User: How does an antibody grip a loop whose oily methionine and phenylalanine sit among charged and polar neighbours? That is the problem at this site on a Pseudomonas DUF3509 domain-containing protein.

Target: MSLDPAADSTHLDYALDTMFGRNTTSVSCEFDVKRLDDGRPPWFTLHVRPPLPKDLHKAQLVVFNAEGRRISGIVRRAKRLADDSLQLDVEPD

Starting antibody Fv: VH: EVQLVESGGDLVKPGGSLKLSCAASGFTFSKSWMSWVRQTPDKRLEWVATIDDLSVHIYYPDSVKGRFTISRDNAKNTLYLQMSSLKSEDSAMYYCARIFLSAAPYFEYWGQGTLVTVSA VL: DIVMTQSPSSLTVTAGEKVTMSCTSSQSVLRKYNGKIPLTWYQQKPGQPPKVLIYWASTRQSGVPDRFTGSGSGTDFTLTISSVQAEDLAVYYCQNVIGDIVTFGGGTKLELK

Co-folded model of the target and the binder:
Amino acid sequence: MSLDPAADSTHLDYALDTMFGRNTTSVSCEFDVKRLDDGRPPWFTLHVRPPLPKDLHKAQLVVFNAEGRRISGIVRRAKRLADDSLQLDVEPD
Amino acid sequence: EVQLVESGGDLVKPGGSLKLSCAASGFTFSKSWMSWVRQTPDKRLEWVATIDDLSVHIYYPDSVKGRFTISRDNAKNTLYLQMSSLKSEDSAMYYCARIFLSAAPYFEYWGQGTLVTVSA
Amino acid sequence: DIVMTQSPSSLTVTAGEKVTMSCTSSQSVLRKYNGKIPLTWYQQKPGQPPKVLIYWASTRQSGVPDRFTGSGSGTDFTLTISSVQAEDLAVYYCQNVIGDIVTFGGGTKLELK
Repeated sequence: MSLDPAADSTHLDYALDTMFGRNTTSVSCEFDVKRLDDGRPPWFTLHVRPPLPKDLHKAQLVVFNAEGRRISGIVRRAKRLADDSLQLDVEPD
Repeated sequence: EVQLVESGGDLVKPGGSLKLSCAASGFTFSKSWMSWVRQTPDKRLEWVATIDDLSVHIYYPDSVKGRFTISRDNAKNTLYLQMSSLKSEDSAMYYCARIFLSAAPYFEYWGQGTLVTVSA
Repeated sequence: DIVMTQSPSSLTVTAGEKVTMSCTSSQSVLRKYNGKIPLTWYQQKPGQPPKVLIYWASTRQSGVPDRFTGSGSGTDFTLTISSVQAEDLAVYYCQNVIGDIVTFGGGTKLELK
């Protein structure tokens, strides 16, 4: 029996635009989600832990589960952290 | 100042193999998508292969899929095309091309080409 | 199978004349998610690799004279040269990207009388 995709806290879809159009990738990876506290509501910060998909740092769009719902948003900043994790700052649609 | 220099073109018999190289300079090769495009003797242009900067996304038309392999060595700033099971219709000038970084669907810079002739 | 058909295959004109050439795709050239049209025009002069003139169907590449105009949508596209100059002698190619396939047209050769 499949779990409800909206409830899967490790499910991450991301997309990037290429010469061939939008490329969308679905992965299962370890990440935490929190609201960005720097005065730019309503953004989210995703903290994604290794192992990372090779091209996740290039993502332009992400879809993930948070706050009991599925959120789609634009990646405004991606930062590789000292522990090899990746921070994505996301402006939701 | 962008330079793309192809080499390795040769005369080969049908069924043969050949590996082409493209030496790149004047830009950040490791962040660029790269392609091979060929021009046949009748001057038609044919796209041959595309590889992204990380070798994660690789694309071929059906005419070469399974016979040609695009690859890259980012430490050496070099693009490759391994060709096998060569046919007479593979005879062409082979160009190395850089795709514009903003994901525009066109080939911004082209090398001088290397000639491949497949003949019995 | 994606086919790009260019017409005419060749043109002979006098300098200063207006030239129109066409490119027809067997499938619509539209990226619905962003509304952009991945249709590119190239100019290839003898002994040189192709050079981009127009991208996204109608956007002129930096440094391309404004006498070159790209237009069209869907499956039918046109390159217009409003007043042909001697340096415009070349073969002109259109190119699309549909799905994960790049396709070129067969070319239009422009000659001057």

Expert: The starting design surrounds target M19 and F20 with mostly aromatic and aliphatic side chains, while polar groups meet target N23, D55 and K58. Antibody residues carry HC or LC for heavy or light chain, each numbered sequentially, and unprefixed residues are the target's. All structures and binding effects here are computed, not measured.

User: Is HC P105L + LC V97L an upgrade over the starting design, our incumbent?

Expert: No, it's a large predicted downgrade. HC P105 in CDR-H3 grazes M19, and LC V97 in CDR-L3 rests against F20. The candidate has no reliable pose, so crowding by the leucines is only a guess.

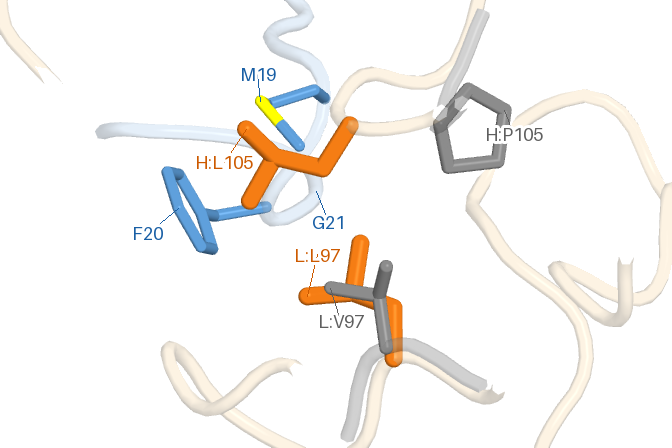
HC P105L + LC V97L is overlaid on the incumbent's pose near M19, F20 and G21, with old side chains gray, new ones orange and target residues blue. Throughout, dashed lines are the polar contacts of just the one model drawn; the description keeps to bonds found in a majority of the models.

User: How would you categorise HC Y59V + LC R31N?

Expert: Strongly affinity-reducing, as predicted here. HC Y59 in CDR-H2 and LC R31 in CDR-L1 both contact F20, and the arginine hydrogen-bonds to the M19 backbone. Shorter replacements may not reach, though their placement is uncertain.

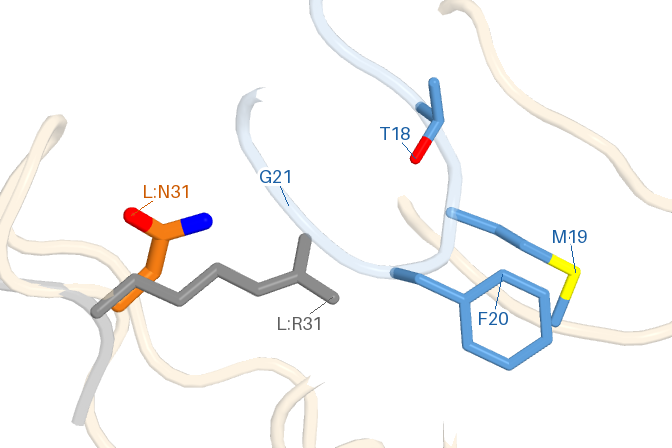
LC R31N is overlaid on the incumbent's pose beside M19, F20 and G21.

User: What happens to affinity with LC R31E + LC Y33S + LC I101L?

Expert: Predicted affinity falls steeply. LC Y33 lies across D17, G21 and R22, while LC I101 only brushes F20. No dependable pose emerges, but losing both CDR-L1's ring and its arginine plausibly loosens the grip.

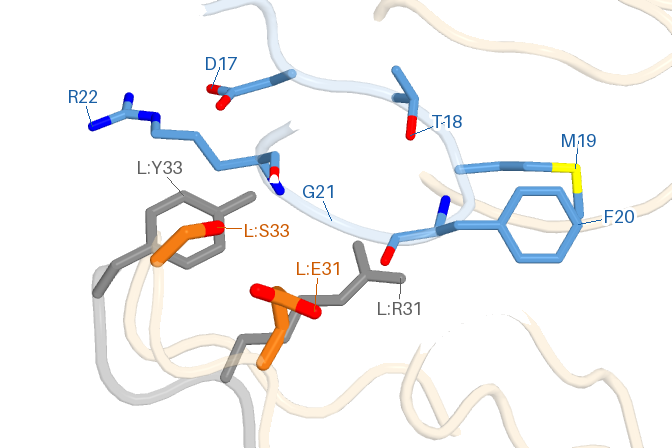
LC R31E + LC Y33S is overlaid on the incumbent's pose along D17 through R22.

User: Does HC W33F + LC Y33R improve on the incumbent?

Expert: No, predicted binding is far weaker. HC W33 in CDR-H1 covers T18, M19 and F20. Phenylalanine offers less surface, and the new arginine could repel R22, but no trustworthy pose confirms either idea.

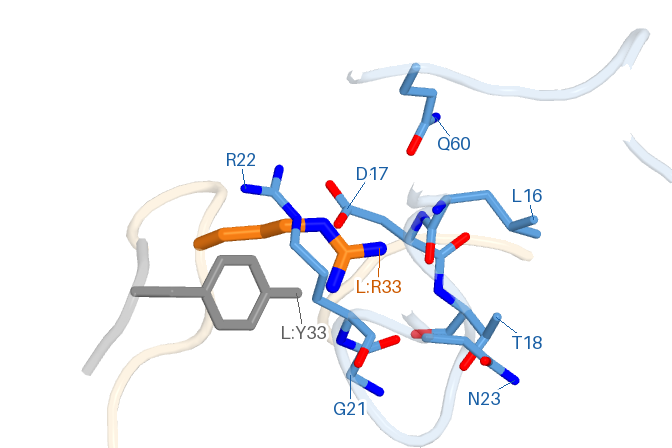
LC Y33R is overlaid on the incumbent's pose near D17, G21 and R22.

User: Which category fits HC T50I + LC Y33H?

Expert: Sharply affinity-reducing, by computation. HC T50 in CDR-H2 touches F20, where isoleucine may be too bulky, and histidine may cover the tyrosine's patch poorly. The candidate cannot be placed reliably, so the cause stays open.

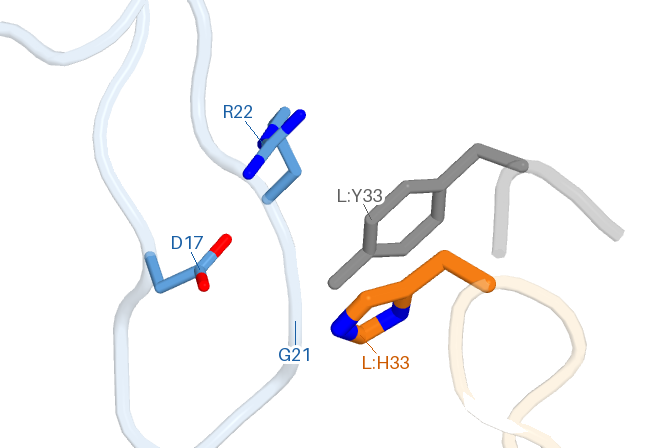
LC Y33H appears with D17, G21 and R22.

User: Describe the effect of HC A103E + HC A104S.

Expert: Predicted affinity rises, and this becomes the incumbent. In CDR-H3, HC 103 still lies against D17 and T18, and HC 104 still grazes M19. These unchanged contacts don't explain the gain.

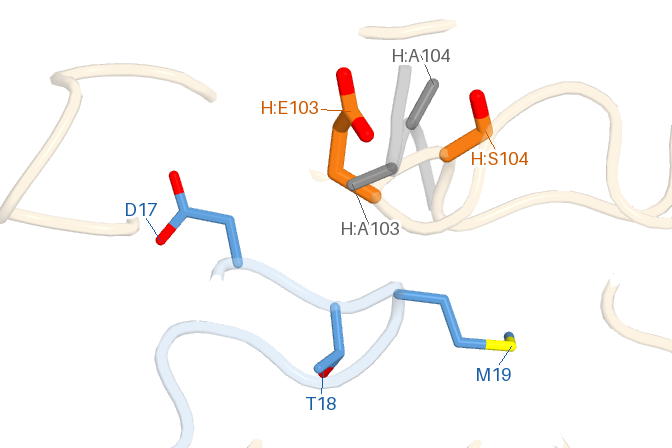
HC A103E + HC A104S appears beside D17, T18 and M19.

User: Is LC G99N + LC D100N an upgrade?

Expert: No, it's a large computed downgrade. Both original CDR-L3 residues merely skim F20, and the candidate has no convincing pose. Losing glycine's flexibility or aspartate's charge might disturb the antibody loop.

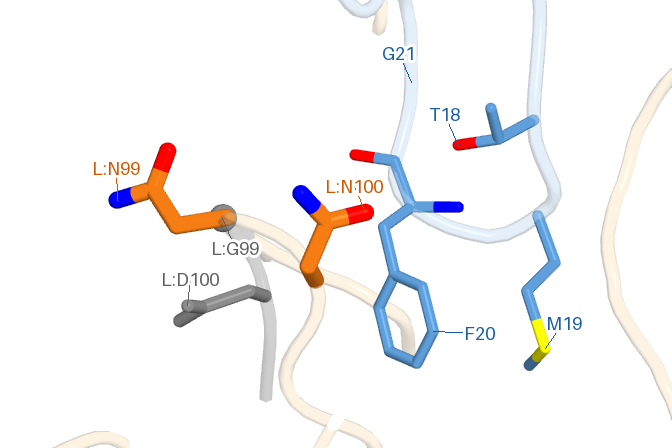
LC G99N + LC D100N is overlaid on the incumbent's pose near F20.

User: Categorise HC Y59R + HC L101D + LC G99N.

Expert: Affinity-enhancing in the prediction, so all three carry forward. HC R59 keeps the tyrosine's F20 contact and adds a hydrogen bond to N23, plausibly because arginine pairs a hydrocarbon stem with a polar tip. HC H57 gains packing against N23, while LC V102 leaves F20. Neither HC D101 nor LC N99 steadily touches the target, although no mutation is isolated. LC G99N is evidently tolerable in this company.

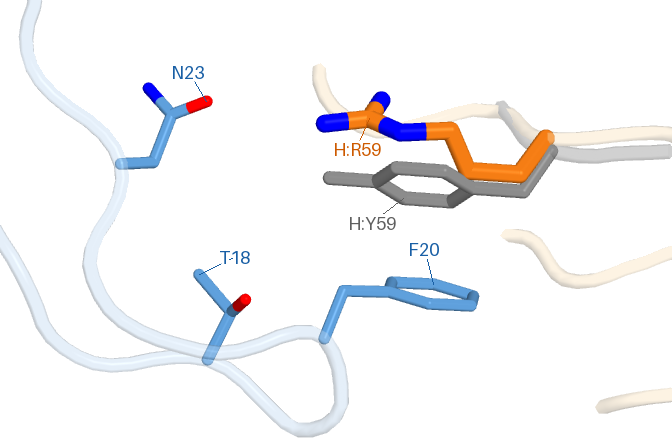
HC Y59R appears with T18, F20 and N23.

User: How does affinity change with HC E103L + LC R31W?

Expert: Predicted affinity drops sharply. In the incumbent, HC E103 hydrogen-bonds to Q60 despite lying near the like-charged D17. Leucine touches D17 and T18 but cannot make that bond. Tryptophan touches M19, giving up arginine's backbone bond and its contact with F20 and G21. Either loss could matter.

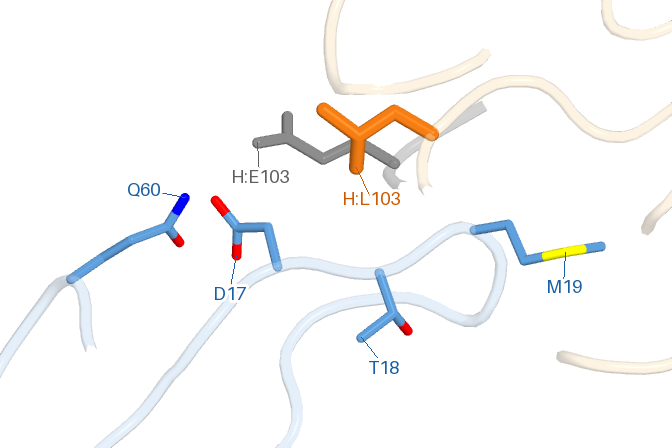
HC E103L appears with D17, T18, M19 and Q60.

User: Is HC I99G + HC F100P an upgrade?

Expert: Yes, it's a predicted upgrade and the new incumbent. Glycine gives up the isoleucine's contact with M19, and HC 100 has no stable target contact before or after. The contacts don't account for this, though glycine and proline may reshape CDR-H3 favourably.

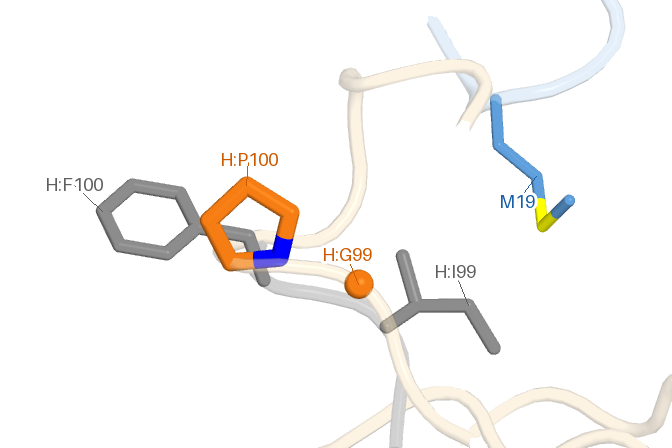
HC I99G + HC F100P appears with M19.

User: Where does HC L54Y + HC S102K fall?

Expert: It is modelled as affinity-reducing. HC 54 trades contact with D55 for packing against target H57 and K58, with a hydrogen bond to that histidine. HC K102 keeps serine's backbone bond to M19 and adds bonds to Q60 and the D17 backbone. However, HC D52 now lies near D55, and that repulsion may outweigh the additions.

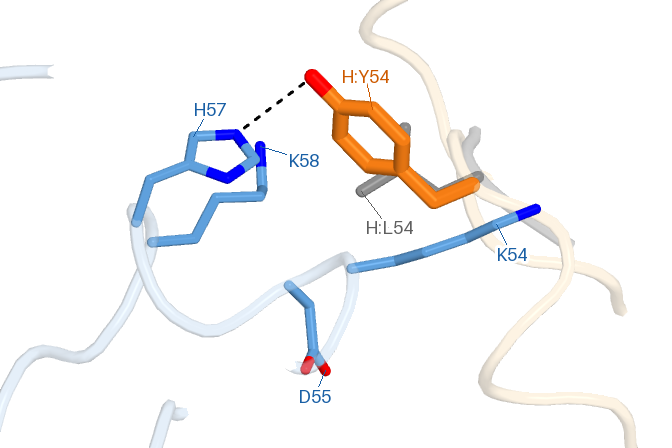
HC L54Y appears with target K54, D55, H57 and K58.

User: Describe the change from HC W33Q + HC V56D + HC R59Y.

Expert: Predicted affinity falls a long way. Glutamine keeps M19 but loses T18 and F20, and tyrosine loses the N23 bond. HC L54 also slips from D55 and HC H57 stops packing against N23, though LC V102 regains F20. HC 56 swaps packing against K54 for a salt bridge, apparently too little compensation.

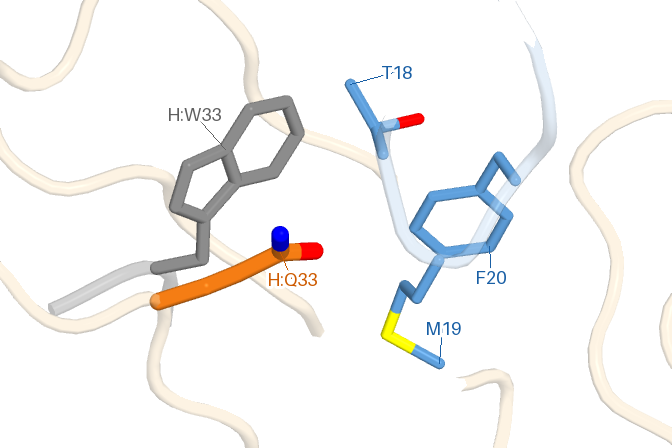
HC W33Q appears with T18, M19 and F20.

User: Does HC D53E + LC Y33K beat the incumbent?

Expert: No, it's a predicted downgrade. HC E53 preserves the salt bridge to K58 and adds packing. LC K33 loses the tyrosine's contact with D17 and G21 and puts positive charge beside R22, which seems the likelier cause.

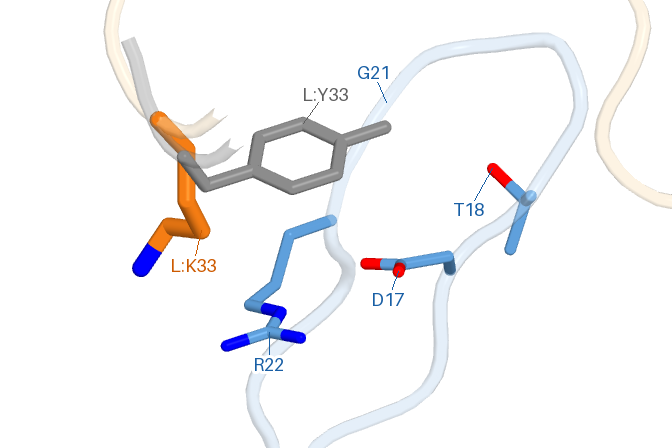
LC Y33K appears with D17, G21 and R22.

User: Categorise LC R31W + LC I101N.

Expert: It is expected to be strongly affinity-reducing. The arginine that bonds to the M19 backbone goes, as does an isoleucine at the edge of F20. Without a credible pose, their effects can't be separated.

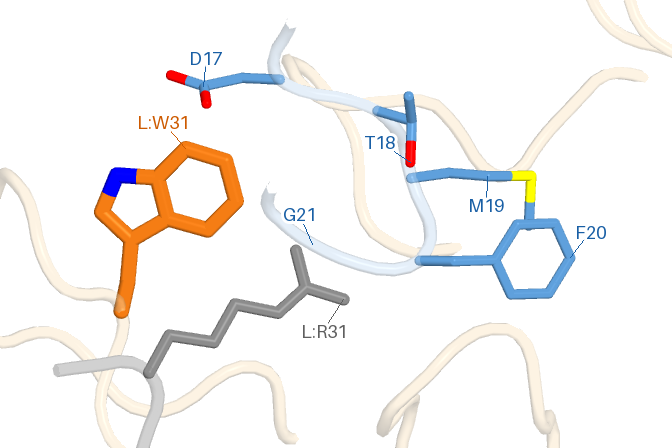
LC R31W is overlaid on the incumbent's pose near M19, F20 and G21.

User: What does HC R59Y + HC E103A do to affinity?

Expert: Predicted affinity falls. These reversions keep contact with F20 and D17 respectively but lose the bonds to N23 and Q60. HC H57 bonds to N23 instead and LC V102 returns to F20, seemingly without making up the difference.

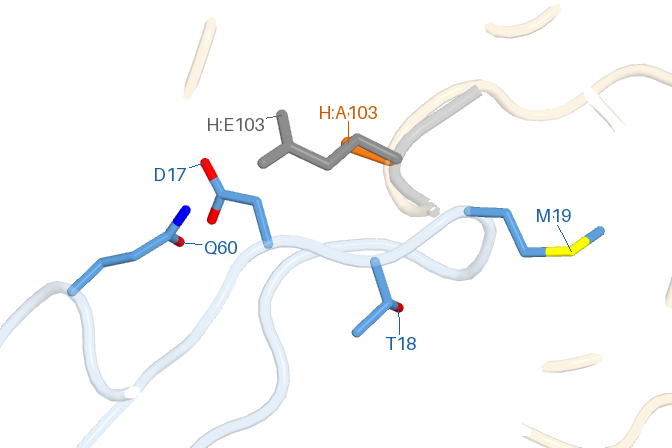
HC E103A appears with D17, T18, M19 and Q60.

User: Which design comes out best overall?

Expert: The incumbent, carrying HC Y59R + HC I99G + HC F100P + HC L101D + HC A103E + HC A104S + LC G99N. It is predicted to bind far better than the start, with a confidently modelled interface.

Its sequence: VH: EVQLVESGGDLVKPGGSLKLSCAASGFTFSKSWMSWVRQTPDKRLEWVATIDDLSVHIRYPDSVKGRFTISRDNAKNTLYLQMSSLKSEDSAMYYCARGPDSESPYFEYWGQGTLVTVSA VL: DIVMTQSPSSLTVTAGEKVTMSCTSSQSVLRKYNGKIPLTWYQQKPGQPPKVLIYWASTRQSGVPDRFTGSGSGTDFTLTISSVQAEDLAVYYCQNVINDIVTFGGGTKLELK

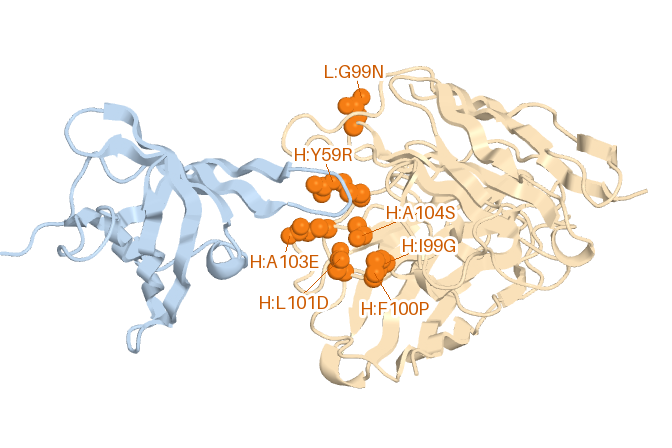
The final complex shows the target in pale blue and the antibody in pale orange, with side chains that differ from the start as orange spheres.

User: What does this target want from a binder?

Expert: The predictions favour a largely hydrophobic cradle: HC W33 across T18 to F20, HC F107 against M19, and HC W47, HC T50 and LC V97 around F20. Beside it they favour long side chains that both pack and hydrogen-bond, namely LC R31 to the M19 backbone, HC R59 to N23 and HC E103 to Q60. The ring of LC Y33 spans D17, G21 and R22. The best design also keeps acidic HC D53 at K58, HC H57 bonded to D55, and aliphatic HC L54 and HC V56 against D55 and K54. Its CDR-H3 carries glycine and proline and meets M19 through the HC S102 backbone.

The predictions discourage shrinking HC W33, replacing LC R31 or LC Y33, and enlarging HC T50 or LC V97, though each warning rests on combined mutations. Extra hydrogen bonds or salt bridges do not guarantee better predicted binding when packing is lost or like charges meet elsewhere.